# Tuning a nanobody against a DUF433 protein

The starting design is a 120-residue nanobody that lies along two parts of its target, a bacterial DUF433 domain-containing protein. All structures and binding effects here come from computer prediction, not from experiments.

Target: MTSIVRIVHSDPDILGGTPVFVGTRVPIRTLLDYLETGDSLNVFLEHFPSVSREQAIAVTVISL

Starting nanobody: EVQLVESGGGLVQAGGSLRLSCAASGFPVSEVIGYWYRQAPGKEREWVAAIGIRGRILYADSVKGRFTISRDNSKNTVYLQMNSLKPEDTAVYYCNVGILLSGGELLRYWGQGTQVTVSS

Modelled complex:
């Protein structure tokens, strides 16, 4: 069984093309900053509820 | 053809251990994100662990410190070592892989699942 999940994209009309989680204006860099300061994935998701857990997990383990 | 075959599930007493295996064919596990999910009866499927292409690992809070995800490229297999098992860990465990596509999409393949039952 297969599926496709949209994770990240760059759109010049969204924050000048900054990579964001698809469907949001939340930069993927924001997640990386939370993790670098020792905050948990759950804390990030509570603060940015427009981002799905699946999107956050994928970005975290890809190490963009 | 892509296949994922989970094994290693079973019945175990609380406090016990199990090692789940997810044998892959049709692609190398070194080139994908490996995931484990689980689904208890009547509940939504929940994420358990992930291991990235470069080996970065992430766990759900409920299993951190008890479960270990790993990958053996020579056997083309992803593992989940489960220690200190609790009745709350009872579920069907699913292996899943994610292939990163151009354009920021993730193509996902799912296994059929293996039952883990933890008795008190």
């Amino acid at each position: 069984m297969t599926s496709i999940v949209r994770i990240v994209h760059s759109d010049p009309d969204i924050l000048g093309g900054t990579p964001v989680f698809v469907g949001t204006r939340v930069p993927i860099r924001t997640l990386l900053d939370y993790l670098e300061t020792g905050d948990s994935l759950n804390v990030f998701l509570e603060h940015f509820p427009s981002v799905s857990r699946e999107q956050a997990i994928a970005v975290t383990v890809i190490s963009l | 053809e892509v296949q994922l075959v989970e094994s290693g599930g079973g019945l175990v007493q609380a406090g016990g251990s199990l090692r789940l295996s997810c044998a892959a064919s049709g692609f190398p596990v070194s080139e994908v994100i490996g995931y484990w999910y689980r689904q208890a009866p009547g509940k939504e499927r929940e994420w358990v662990a992930a291991i990235g292409i470069r080996g970065r690992i992430l766990y759900a809070d409920s299993v951190k410190g008890r479960f270990t995800i790993s990958r053996d490229n020579s056997k083309n297999t992803v593992y989940l070592q489960m220690n200190s098992l609790k009745p709350e860990d009872t579920a069907v465990y699913y292996c899943n892989v994610g292939i990163l596509l151009s354009g920021g999409e993730l193509l996902r393949y799912w296994g059929q699942g293996t039952q883990v039952t933890v008795s008190s």

Numbering runs sequentially along each chain, without an antibody scheme. The binder's CDR3 and neighboring Trp110 form backbone hydrogen bonds along the target's N-terminal stretch, Met1 to Val8. Binder residues Ile33, Trp47, Arg56, Leu58 and Leu100 cover a target helix around Ile57, Val61 and Ile62, while binder Asp61 hydrogen-bonds to target Asn42.

Every swap is in the binder, and each mutant is built on and compared with the incumbent, the best design so far.

## R56H and R108Y

Problem: Arg56 in CDR2 rests on target Val61. Arg108 in CDR3 bonds to the backbone of target Ser3, touches Val5 and forms a salt bridge with Glu54. What happens when both become rings?

Solution: Predicted affinity is about the same, so the incumbent stays. His56 adds contact with target Leu64, and Tyr108 replaces the salt bridge with a hydrogen bond, suggesting that the charge pair is dispensable.

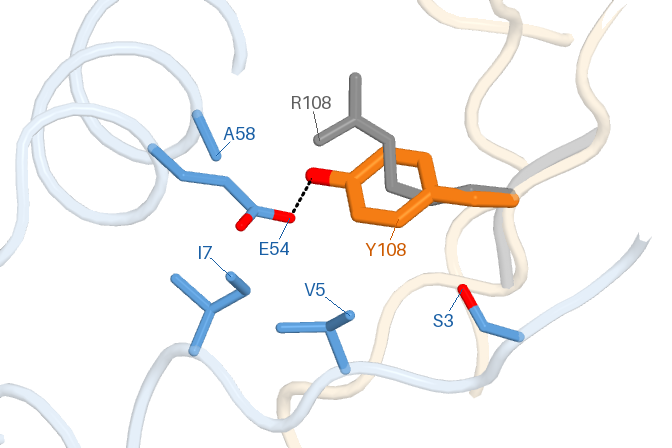
R108Y near target Ser3, Val5 and Glu54, with the old side chain gray, the new one orange and target residues blue. Throughout, dashed lines are the polar contacts of just the one model drawn; only those that persist from model to model count as bonds in the text.

## L58F and L106E

Problem: Leu58 in CDR2 contacts target Ile57 and Thr60. Leu106 in CDR3 pairs with target Val5's backbone and leans on Ile7. How do a ring and an acid fare?

Solution: The mutant is predicted to bind worse, with no reliable pose. Glutamate may suit those greasy neighbors poorly, but either swap could be responsible.

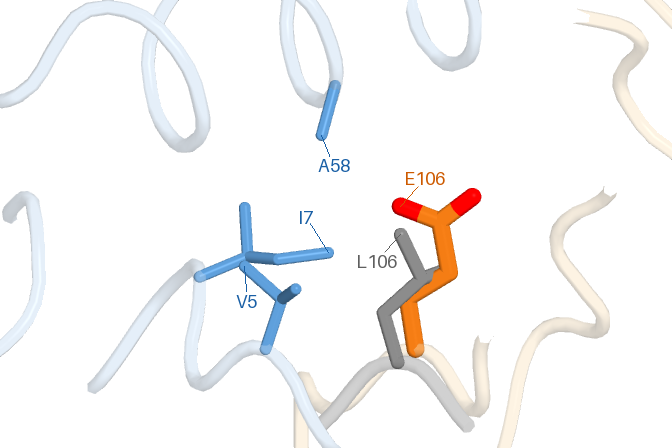
L106E with target Val5, Ile7 and Ala58.

## Y35R and L106R

Problem: Tyr35 in CDR1 grazes target Ile57 and Ala58, and Leu106 sits against target Ile7. What do two arginines do here?

Solution: The calculation strongly disfavors them and cannot place the binder confidently. Burying charge against nonpolar surface is a plausible cause.

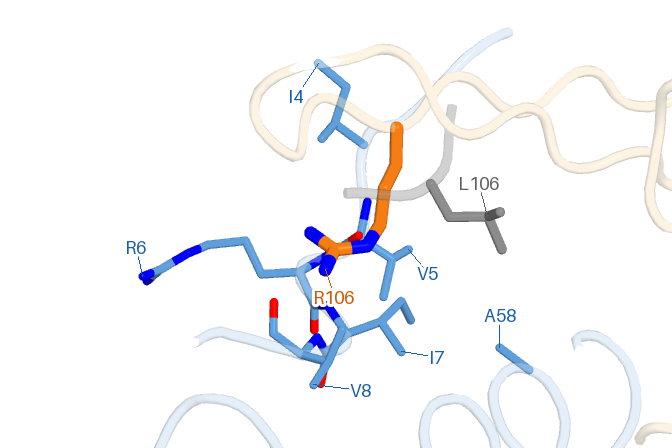
L106R, laid onto the earlier design's pose, beside target Ile4 through Val8 and Ala58.

## R108S and Y109N

Problem: Arg108 reaches target Val5 and Glu54, while its neighbor Tyr109 lies on target Thr2. What comes of smaller, polar side chains?

Solution: This mutant is predicted to bind better and becomes the incumbent. Ser108 keeps only the backbone bond to target Ser3. Asn109 hydrogen-bonds to target Thr2, which binder Leu107 now touches too. Less bulk may let the strands settle together, though neither swap is tested alone.

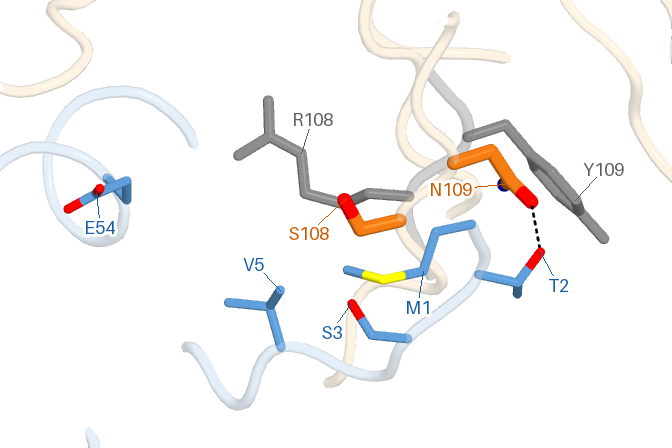
R108S and Y109N with target Thr2, Ser3, Val5 and Glu54.

## R56N and G104L

Problem: Arg56 now touches target Val61 and Leu64. Gly104 in CDR3 makes backbone bonds to target Ile7 and Val8. How do asparagine and leucine compare?

Solution: Predicted affinity is much lower. Asn56 gains a hydrogen bond to target Val61's backbone, but Leu104 loses the one to Val8, and binder Leu58 leaves target Ile57. Glycine may allow a backbone shape that larger residues resist.

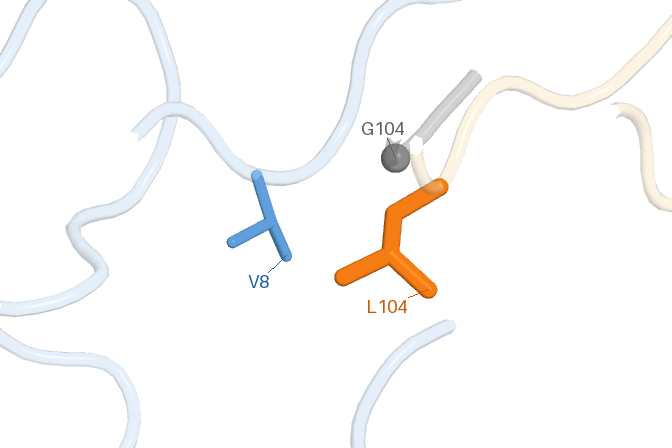
G104L beside target Val8.

## I53P, R56T, L107H and N109L

Problem: In CDR2, Ile53 has no steady partner and Arg56 covers target Val61 and Leu64. In CDR3, Leu107 and Asn109 both touch target Thr2. What does changing all four do?

Solution: The mutant ranks higher, and all four swaps carry forward. Pro53 meets target Ile62, Thr56 adds a hydrogen bond to Leu64's backbone, and His107 lies on Ile4, while Leu109 only brushes Met1 and Thr2. Binder Ile33, Arg54 and Leu100 also gain contacts. A closer overall fit seems likely, with no single swap to credit.

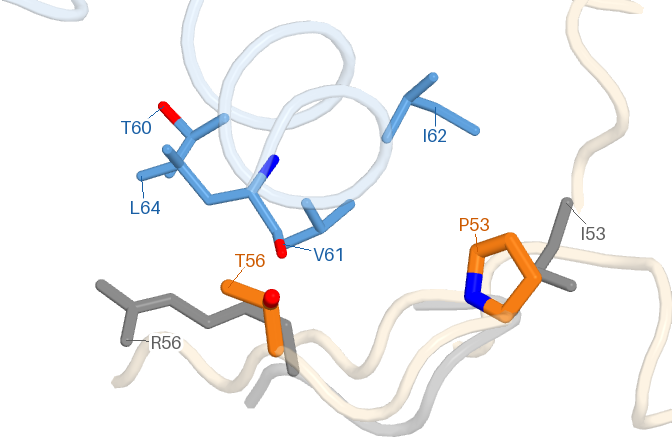
R56T and I53P with target Thr60, Val61, Ile62 and Leu64.

## G52S and G104Y

Problem: Gly52 in CDR2 skims target Val61, and Gly104 bonds to target Ile7 and Val8. What follows when both acquire side chains?

Solution: The mutant is predicted to bind far more weakly. Ser52 hydrogen-bonds to target Val61, and Tyr104 reaches target Ile28, Val59, Ile62 and Ser63. Yet the Val8 backbone bond disappears again, as do the contacts binder Ile33, Pro53 and Arg54 had just gained. The added bulk probably disturbs the fit.

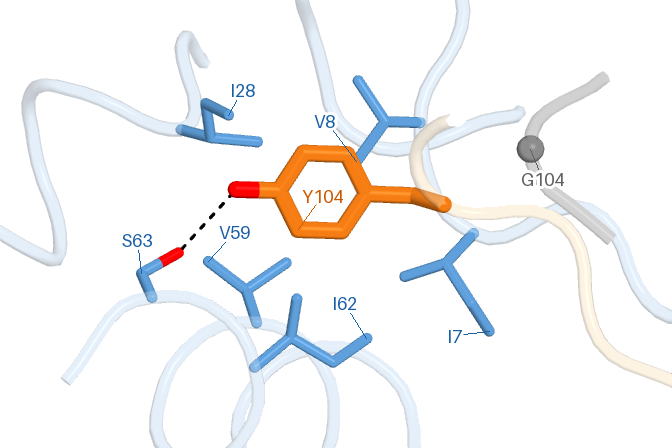
G104Y among target Val8, Ile28, Val59, Ile62 and Ser63.

## I33F and H107F

Problem: Ile33 in CDR1 nestles against target Ala58, Val61 and Ile62, and His107 touches target Ile4. How does phenylalanine do at both?

Solution: This pair ranks far lower, without a trustworthy pose. A ring may be too large for Ile33's niche, although H107F could contribute.

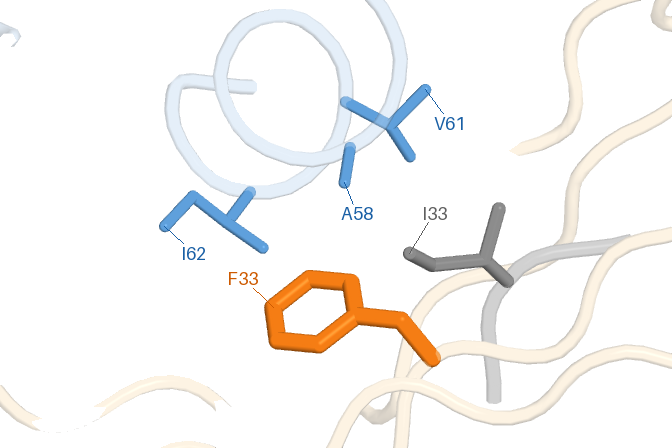
I33F with target Ala58, Val61 and Ile62.

## V32A and I99K

Problem: Neither Val32 in CDR1 nor Ile99 in CDR3 steadily touches the target. Does swapping them matter?

Solution: The mutant is predicted to bind more tightly and takes over as incumbent. Neither new residue reaches the target, though binder Leu109 now settles on target Thr2. The contacts do little to explain the gain.

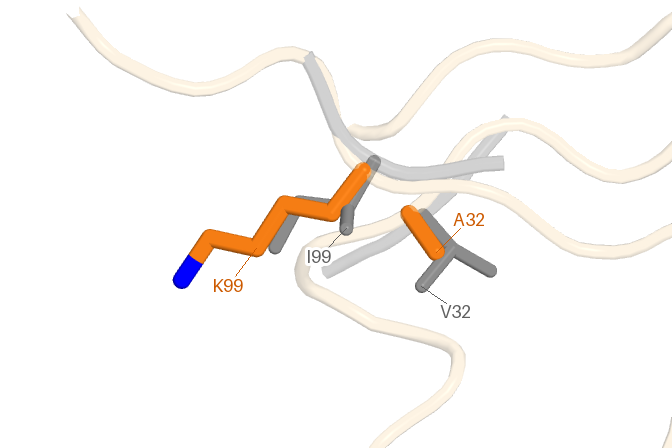
V32A and I99K, with no target residue close enough to draw.

## P28T and E31D

Problem: Pro28 and Glu31 in CDR1 have no steady target contacts. What do threonine and a shorter acid change?

Solution: Predicted affinity holds roughly level, and the incumbent stays. Both positions remain off the interface. Binder Arg54 loses its bond to target Ser63, and Leu109 its contact with Thr2, at no evident cost.

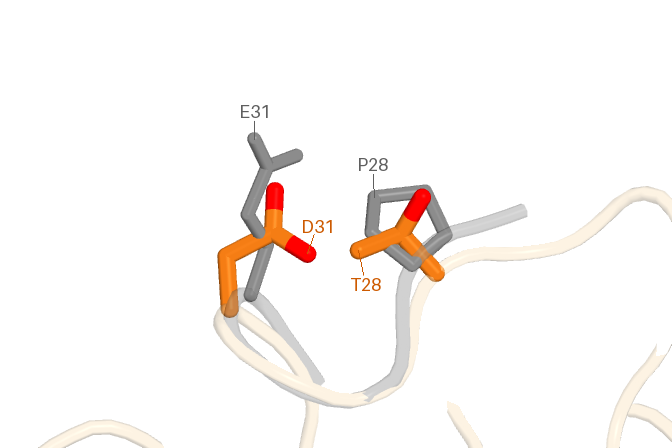
P28T and E31D, with no target residue near enough to show.

## P28T and V29I

Problem: Val29, like Pro28, sits in CDR1 away from the target. What if it grows as the proline is replaced?

Solution: The mutant ranks about even and is not kept. Neither new side chain finds the target, and binder Tyr35 slips off target Ile57.

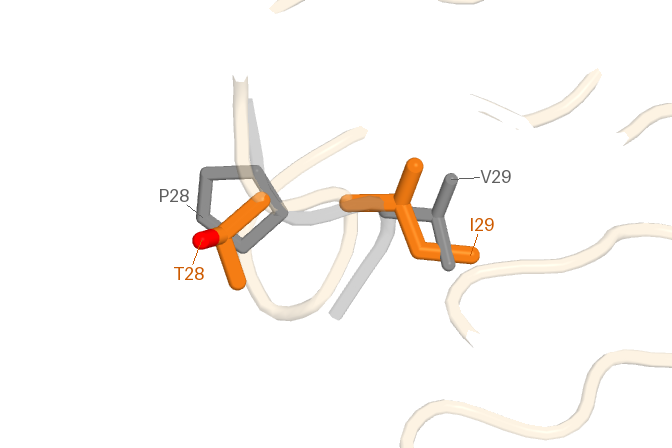
P28T and V29I, with no target residue within drawing range.

## R54Y and T56P

Problem: Arg54 and Thr56 in CDR2 hydrogen-bond to the backbone of target Ser63 and Leu64, respectively. What do tyrosine and proline make of this spot?

Solution: Predicted affinity is lower. Tyr54 has no steady contact, and Pro56 still touches target Val61 and Leu64 but cannot donate a hydrogen bond. Losing both bonds may loosen CDR2's hold.

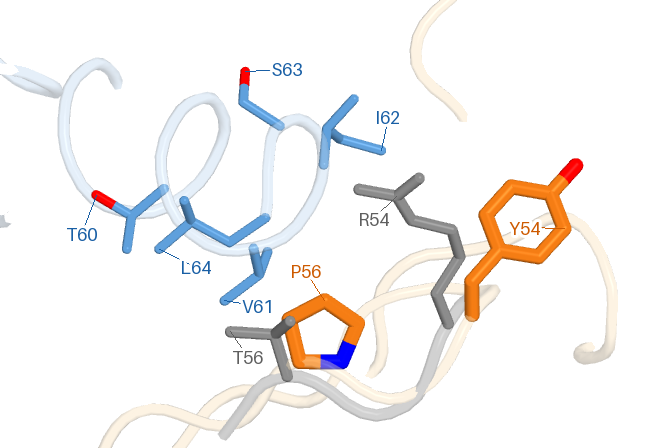
T56P and R54Y beside target Thr60 through Leu64.

## P28T and I57T

Problem: Binder Ile57 in CDR2, like Pro28, lacks a steady target partner. What do two threonines do?

Solution: The calculation shows no clear preference, leaving the incumbent in place. Neither threonine engages the target, and binder Leu58 loses contact with target Val61.

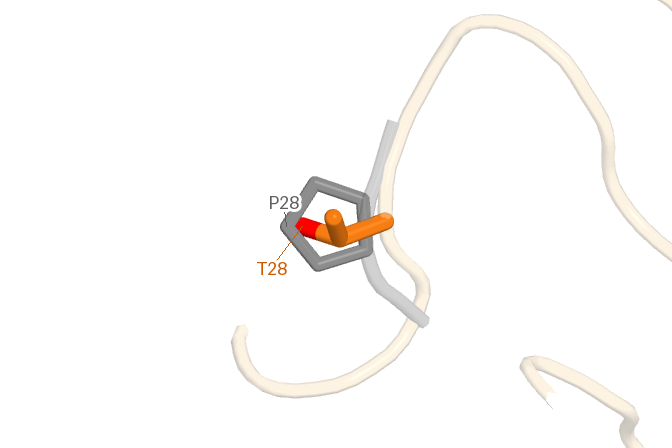
P28T, with no target residue close enough to appear.

## L106N and H107L

Problem: Leu106 pairs with target Val5 and leans on Ile7, while His107 covers target Ile4. What if the polar and nonpolar positions trade places?

Solution: This mutant is predicted to bind worse. Asn106 keeps the backbone bond but loses target Ile7, and Leu107 only grazes the strand. Together with the glutamate and arginine mutants, this suggests that position 106 needs a hydrophobic side chain.

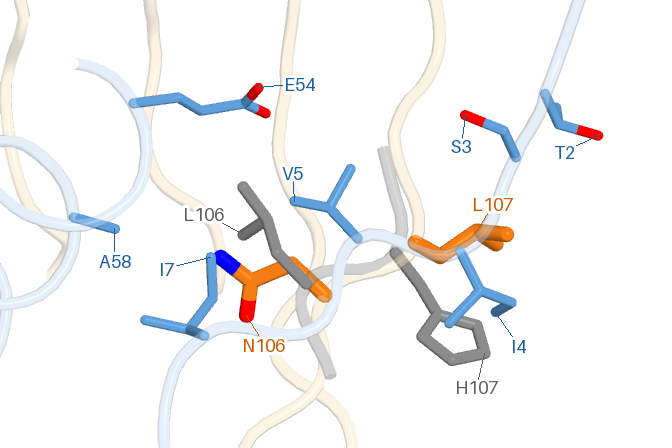
L106N and H107L with target Ile4, Val5 and Ile7.

## P53E, L100P, G104Y and L109K

Problem: Pro53 touches target Ile62, Leu100 spans Ile7 and Ile62, Gly104 bonds to Ile7 and Val8, and Leu109 rests on Thr2. How does this four-way swap fare?

Solution: It is strongly disfavored by the calculation. Glu53 and Pro100 lose their contacts, Lys109 barely reaches the target, and Tyr104 again gives up the Val8 backbone bond. Lost hydrophobic packing and weaker strand pairing probably both contribute.

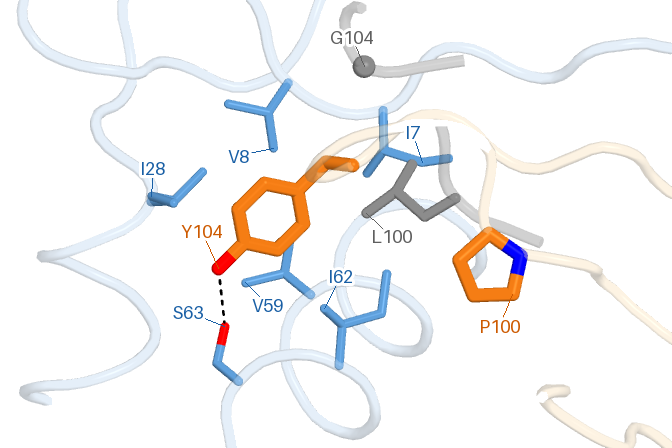
G104Y and L100P near target Ile7, Val8, Ile28 and Ile62.

## R54S, T56R, S108K and L109Y

Problem: Arg54 and Thr56 hold target Ser63 and Leu64, while Ser108 and Leu109 meet target Ser3 and Thr2. What results from one smaller and three larger side chains?

Solution: The mutant is predicted to bind much worse. Arg56 and Tyr109 preserve their positions' contacts, and Lys108 forms a salt bridge with target Glu54. However, Ser54 drops the Ser63 bond, and binder Pro53, Leu58 and Asp61 each lose a contact. The salt bridge apparently cannot make up for those losses.

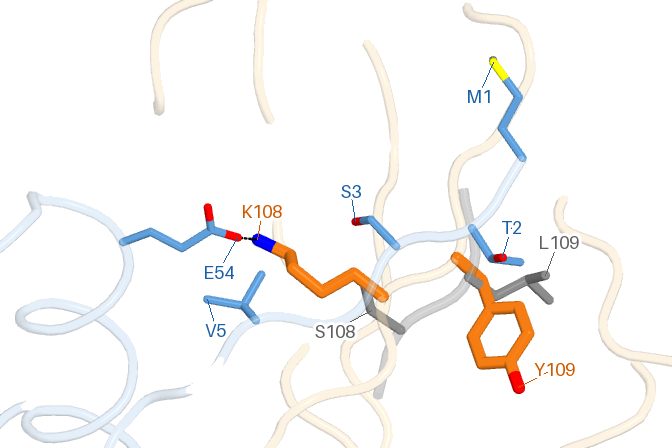
S108K and L109Y with target Thr2, Ser3, Val5 and Glu54.

## The final design

The best design is the V32A and I99K mutant, which also carries I53P, R56T, L107H, R108S and Y109L. It is predicted to bind far better than the start, with a confidently modelled interface.

Final nanobody: EVQLVESGGGLVQAGGSLRLSCAASGFPVSEAIGYWYRQAPGKEREWVAAIGPRGTILYADSVKGRFTISRDNSKNTVYLQMNSLKPEDTAVYYCNVGKLLSGGELHSLWGQGTQVTVSS

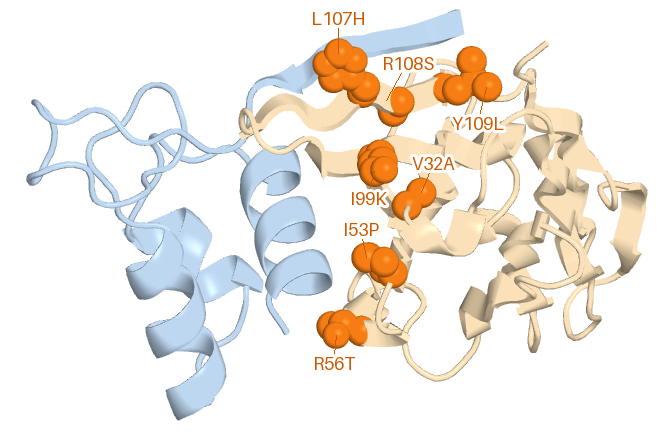
The final complex, with the target pale blue, the binder pale orange and side chains that differ from the start as orange spheres.

## What this target wants

The predictions favor backbone pairing along the target's N-terminal strand, through binder positions 104, 106, 108 and 110. They point to glycine at 104 and hydrophobic leucine at 106. Small serine suffices at 108, with no need for a salt bridge to target Glu54.

Over the target's helix, the favored design uses compact nonpolar side chains at binder Ile33, Pro53, Leu58 and Leu100, backed by aromatic Tyr35 and Trp47. Binder Arg54 and Thr56 donate hydrogen bonds to the target's C-terminal backbone, and Asp61 bonds to target Asn42.

The calculation disfavors mutants with bulk at 104, polar or charged residues at 106, or phenylalanine at 33 or 58. Because swaps always came in groups, these preferences remain inferences.